User: The target is a DUF982 domain-containing protein.

Target sequence: MPINQLLKGCERTPEEIELLNKAFDNALHLLGVLDRDDPLCRMVARDVIDICAAGTNDPRKIAKIAVERMGLR

Starting minibinder: SSLLKVVVRAMRRVLRRIEREGKPPSREEVRDIIREVFREMGIEGVSEELIDRIADRIQERVEGFLKKELLRDMAYVKEELNQ

This is the structural model for those sequences.
Amino acid sequence: MPINQLLKGCERTPEEIELLNKAFDNALHLLGVLDRDDPLCRMVARDVIDICAAGTNDPRKIAKIAVERMGLR
Amino acid sequence: SSLLKVVVRAMRRVLRRIEREGKPPSREEVRDIIREVFREMGIEGVSEELIDRIADRIQERVEGFLKKELLRDMAYVKEELNQ
Repeated sequence: MPINQLLKGCERTPEEIELLNKAFDNALHLLGVLDRDDPLCRMVARDVIDICAAGTNDPRKIAKIAVERMGLR
Repeated sequence: SSLLKVVVRAMRRVLRRIEREGKPPSREEVRDIIREVFREMGIEGVSEELIDRIADRIQERVEGFLKKELLRDMAYVKEELNQ
């Protein structure tokens, strides 16, 4: 649960945590990452959290932005 | 896209190497990883300029990520010492 680990000690609503986990799951699906032990998962989780904090609150849009950050753009 | 897949595969290998060795790979090691990924995907004729662009992106992302992880780890150690 990389989202929950990165937010440990942070007070976020359950609704926000659910949104972040949905975005994270979508991003991993788009990237084709299936291995939960993959270190890429933590990097993606941080991107998702940062993108949400920047004001994007649609989990599918957050996931798309996170995937774009993994490319050269 | 194929380019995204290259970056993702190369990034995963860089991160796994950091986990095993406790330090980031050198620029040349990153370039070698990228060449290996292209070869495994059957992509030939890759310019050194493209390899360098991918290496730049990977090193930028990894550096930013490790910086955030280091700051988080320092906060955890500080809390343990205060107990």

Every structure and binding outcome discussed here is computed rather than measured. What does the binder mutation R16N do in the first round?

Reply: R16N leaves predicted binding about the same. On the binder's first helix, R16 forms a salt bridge with target D38 and rests against target P39. Asparagine keeps the proline contact but has no charge to pair with D38, which suggests that this salt bridge is dispensable. The starting design remains the current lead.

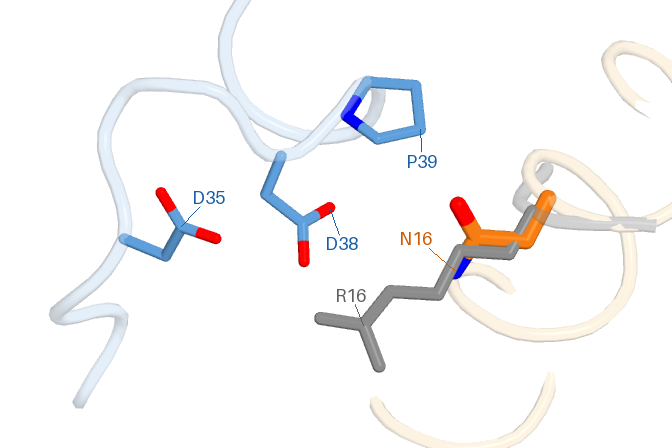
R16N beside target D35, D38 and P39, with the old side chain in gray, the new one in orange and target residues in blue. Here and below, any dashes link polar atoms that lie close in one sampled model; a bond that most other predictions lack is treated as absent in the text.

User: What about R57H?

Reply: R57H comes out ahead in the prediction and becomes the current lead. On the binder's third helix, arginine hydrogen-bonds to the backbone of target R69 and G71 and lies against L72. Histidine bonds to the backbone of target M70 and G71 and nestles against M70, G71 and L72. Its compact ring may fit better where the target's helix gives way to a loop. Elsewhere, binder R12 gains contact with target P39, binder E19 loses it, and binder R16 gives up its salt bridge.

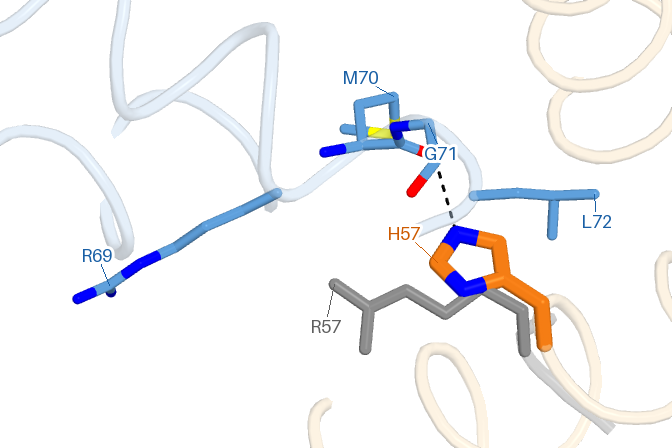
R57H with target R69, M70, G71 and L72.

User: How does L4V+F65I fare?

Reply: L4V+F65I is predicted to bind worse, so it is dropped. On the binder's first helix, L4 sits against target L31, whereas valine only grazes L31 and G71. On the third helix, F65 covers target R42 and M43, while isoleucine reaches only M43. Binder H57 also loses its packing against target G71, though binder R53 gains target L72. Smaller, beta-branched side chains probably fill the interface less well, but either mutation could be responsible.

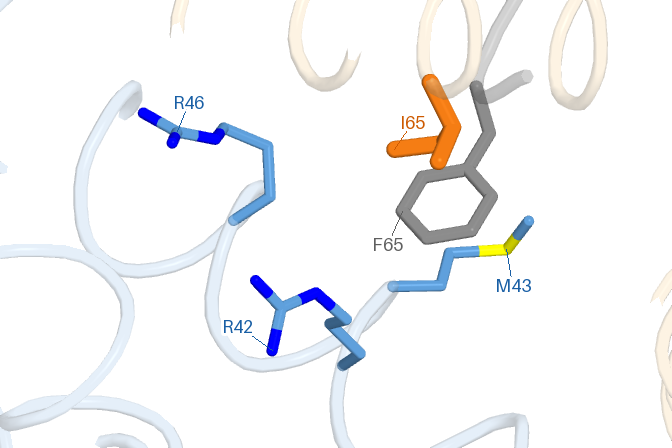
F65I with target R42, M43 and R46.

User: And R12V?

Reply: With R12V, the prediction hardly moves, and the current lead stands. Valine at this first-helix position still touches target D38 and L40 but loses arginine's P39 contact and salt bridge to D38. Its neighbors may compensate: binder R16 now pairs with target D35 and D38, and binder E19 returns to target P39.

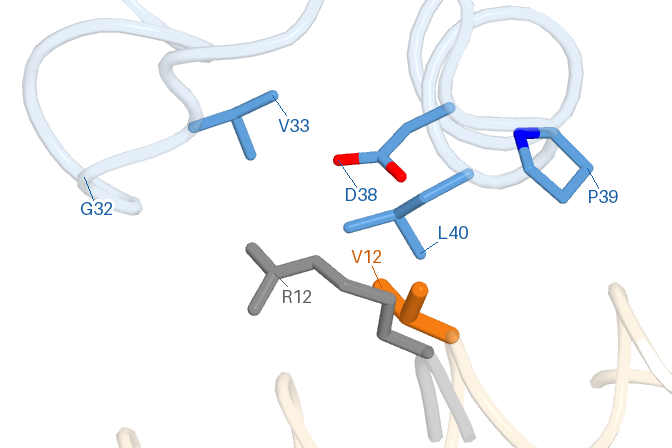
R12V with target G32, V33, D38, P39 and L40.

User: What happens with E69L?

Reply: E69L is predicted to bind about as well as the current lead and is not kept. In this model, E69 on the binder's third helix only brushes target L6. Leucine does the same, so its hydrophobic surface apparently finds little to cover. Binder R12 loses contact with target L40 at no evident cost.

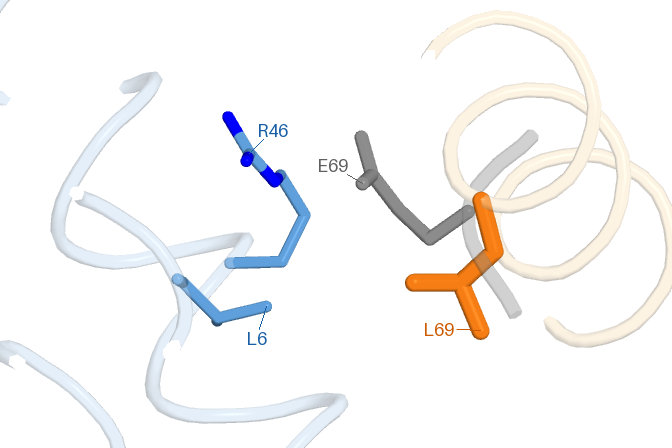
E69L with target L6 and R46.

User: What does L4Q+E69Y do?

Reply: L4Q+E69Y comes out far behind in the prediction and is discarded. At binder position 4, glutamine trades leucine's hydrophobic contact with target L31 for a hydrogen bond to the backbone of target V67. At binder position 69, glutamate's faint touch on target L6 gives way to a tyrosine with no lasting contact. Placing a polar amide in a hydrophobic patch is a plausible cause, although this round cannot separate the mutations.

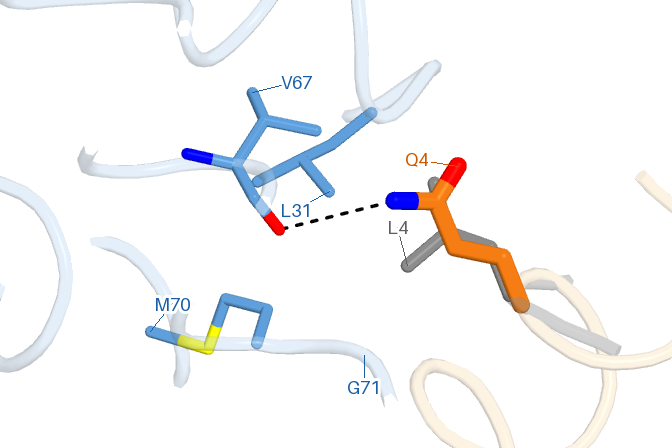
L4Q with target L31, V67, M70 and G71.

User: How about M11V?

Reply: M11V makes no real difference to predicted binding, so methionine stays. From the binder's first helix, M11 spans target L40 and M43, while the shorter valine reaches only L40. Binder R61 also loses a hydrogen bond to the backbone of target R69. Other binder residues still cover target M43, which may explain the tolerance.

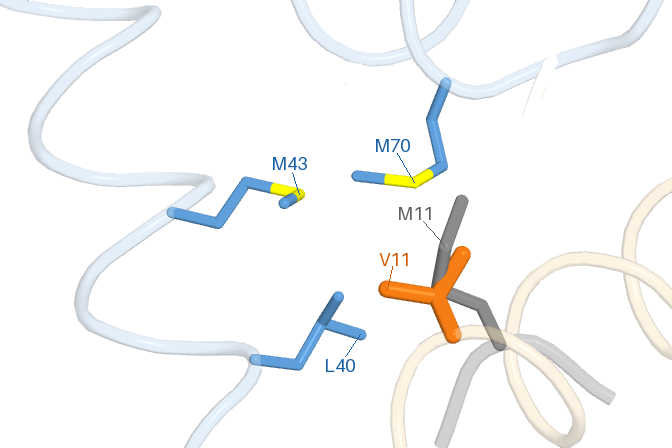
M11V with target L40, M43 and M70.

User: What is the outcome for F65Y?

Reply: F65Y comes out level in the prediction and is not carried forward. Tyrosine lies against target R42 and M43 just as phenylalanine does, and the added hydroxyl appears to contribute little. Binder R12 slips away from target L40.

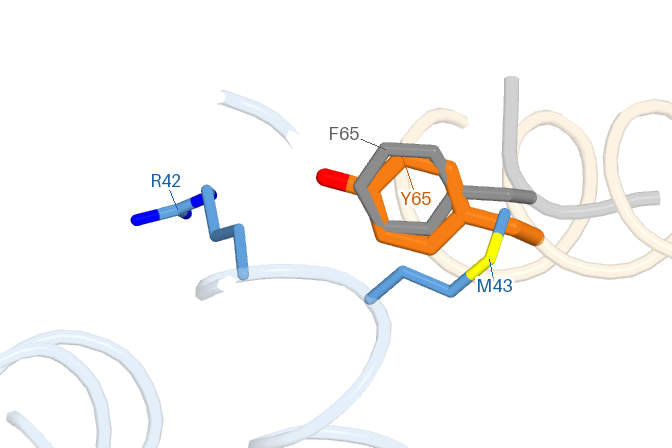
F65Y with target R42 and M43.

User: And for K68Q?

Reply: Predicted binding is essentially unchanged by K68Q, and the current lead holds. On the binder's third helix, lysine forms a salt bridge with target D50, whereas neutral glutamine leans on target R46. Meanwhile, binder R16 regains its bridge to target D38 and binder R12 loses target P39. These gains and losses may roughly cancel.

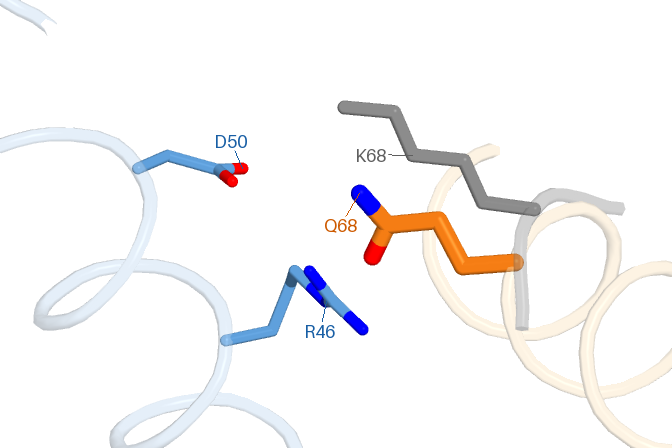
K68Q with target R46 and D50.

User: What does E80L do?

Reply: E80L is predicted to strengthen binding and joins R57H in the current lead. The position lies near the end of the binder's third helix, and neither side chain makes lasting contact with the target, so the contacts do not explain the gain. An effect on the binder's own helix is possible but speculative.

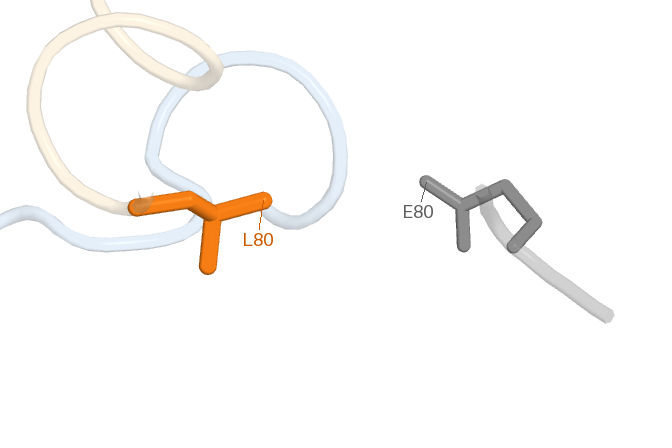
E80L, with the old binder laid onto the new pose and no target residue close enough to draw.

User: How does M11L+R72K compare?

Reply: M11L+R72K comes out behind in the prediction and is set aside. In the current lead, binder M11 touches target L40, M43 and M70, and leucine misses M70. On the binder's third helix, R72 rests against target L6. Lysine loses that contact while remaining near the like charges of target R42 and R46. Either loss of reach could matter, and new contacts from binder L4 to target M70 and binder R61 to target M43 apparently do not make up the difference.

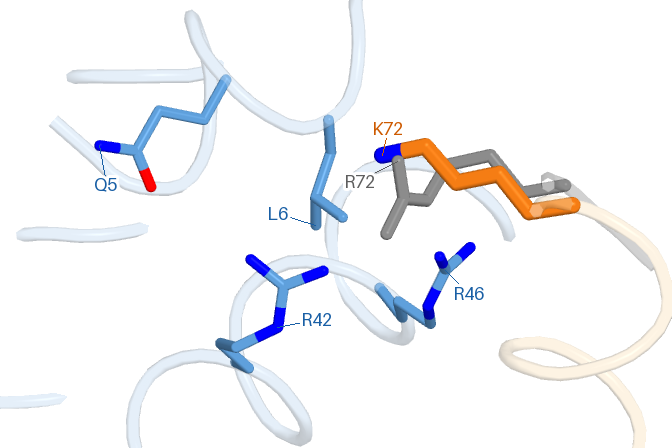
R72K with target Q5, L6, R42 and R46.

User: What about Q59M?

Reply: Q59M is predicted to leave binding much as it is, and it is not adopted. Neither glutamine nor methionine engages the target steadily from this spot on the binder's third helix, which fits the neutral outcome.

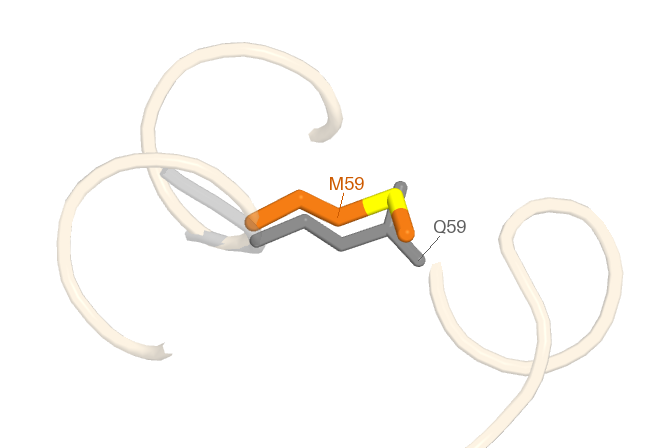
Q59M, with no target residue close enough to draw.

User: What happens with E69I?

Reply: E69I is predicted to weaken binding, so glutamate stays. In the current lead, binder E69 forms a salt bridge with target R42, while isoleucine finds no stable partner. Elsewhere, binder R16 pairs with target D38, and binder E19 replaces R12 against target P39. Losing the R42 bridge may be the cost. That would fit the neutral result for E69L, which is compared with an earlier lead whose model lacks this bridge.

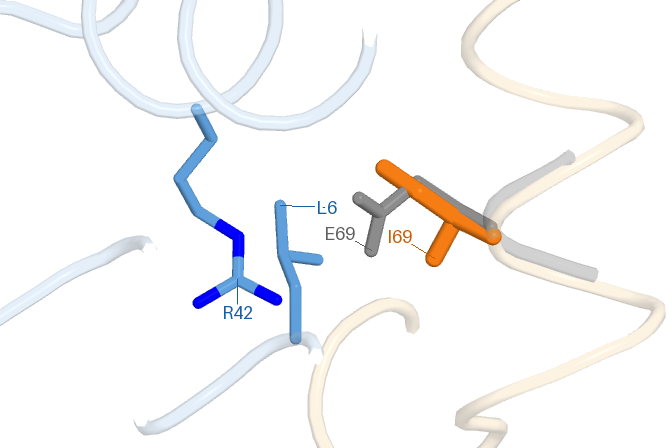
E69I with target L6 and R42.

User: And L15P+E19R?

Reply: L15P+E19R is predicted to bind far worse and is rejected. On the binder's first helix, L15 covers target P39, L40 and M43, but proline retains only P39. Binder E19 just skims target P39, and arginine similarly skims D37 and P39. Binder R12 loses target P39, while binder R16 gains a bridge to target D38 and binder V62 meets target M43. Proline is the likelier culprit, since it sheds hydrophobic contact and lacks the backbone NH that helices use for hydrogen bonding, but its effect is not isolated.

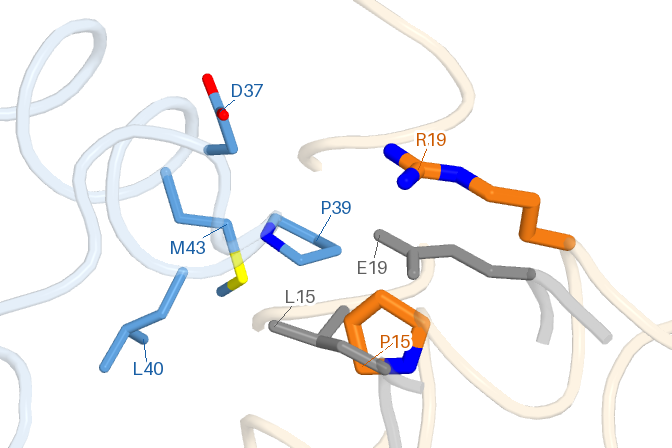
L15P+E19R with target D37, P39, L40 and M43.

User: How does F65L+L81F fare?

Reply: F65L+L81F is predicted to bind better, and both mutations enter the current lead. Binder L65 keeps phenylalanine's contacts with target M43 and R46 but lets go of R42. Position 81, near the binder's C-terminus, has no lasting target contact before or after. Binder L4 gains target M70, binder R61 gains target M43, and binder H57 adds a hydrogen bond to the backbone of target R69. Binder R72 also no longer sits near the like charge of target R46. Leucine at 65 may let the helices settle more snugly, but neither mutation can be credited alone.

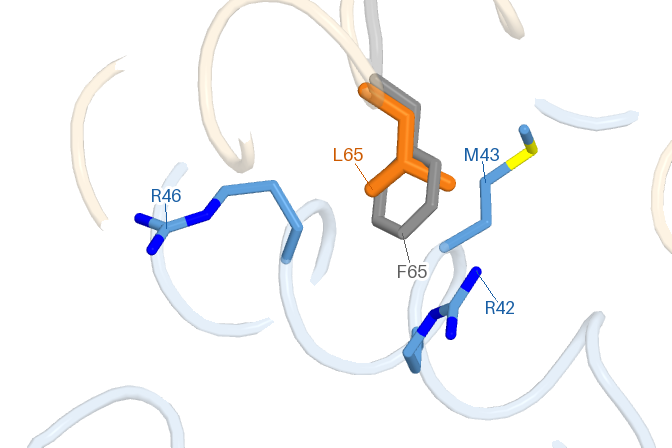
F65L with target R42, M43 and R46.

User: What does R61M do?

Reply: With R61M, the design comes out behind in the prediction, so arginine is retained. From the binder's third helix, R61 lies along target M43, forms a salt bridge with target D47 and hydrogen-bonds to the backbone of target R69. Methionine touches target M43, R69 and M70 but makes neither polar interaction, suggesting that packing alone cannot replace the charged tip.

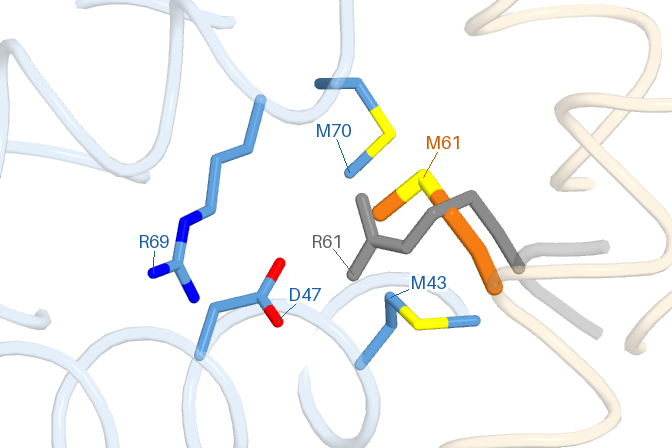
R61M with target M43, D47, R69 and M70.

User: Which design is best overall, and what does this target want from a binder?

Reply: The best design carries R57H+F65L+E80L+L81F. It comes out far ahead of the start in the prediction, with a confidently modelled interface.

Final sequence: SSLLKVVVRAMRRVLRRIEREGKPPSREEVRDIIREVFREMGIEGVSEELIDRIADHIQERVEGLLKKELLRDMAYVKELFNQ

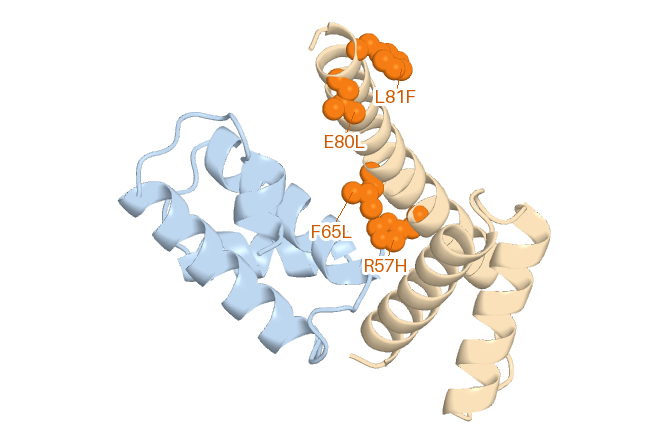
The whole final complex, with the target in pale blue, the binder in pale orange and side chains that differ from the start as orange spheres.

The predictions favor a hydrophobic center flanked by well-placed polar groups. On the binder's first helix, that means leucine at 4 against target L31 and M70, methionine at 11 against target L40 and M43, and leucine at 15 against target P39 and L40. Valine is tolerated at 11.

On the third helix, they favor histidine at 57 along the target backbone from R69 to G71, arginine at 61 for target D47, and glutamate at 69 when it can reach target R42. Position 65 suits leucine or an aromatic ring over target M43. The salt bridges from binder positions 12, 16 and 68 appear individually dispensable. Binder L80 and F81 belong to the favored design without steadily touching the target, and only L80 shows a predicted benefit on its own.

The predictions argue against methionine at binder position 61 and isoleucine at 69. With less certainty, because the evidence comes from paired mutations, they also discourage proline at 15, a smaller or polar residue at 4, isoleucine at 65, and leucine at 11 combined with lysine at 72.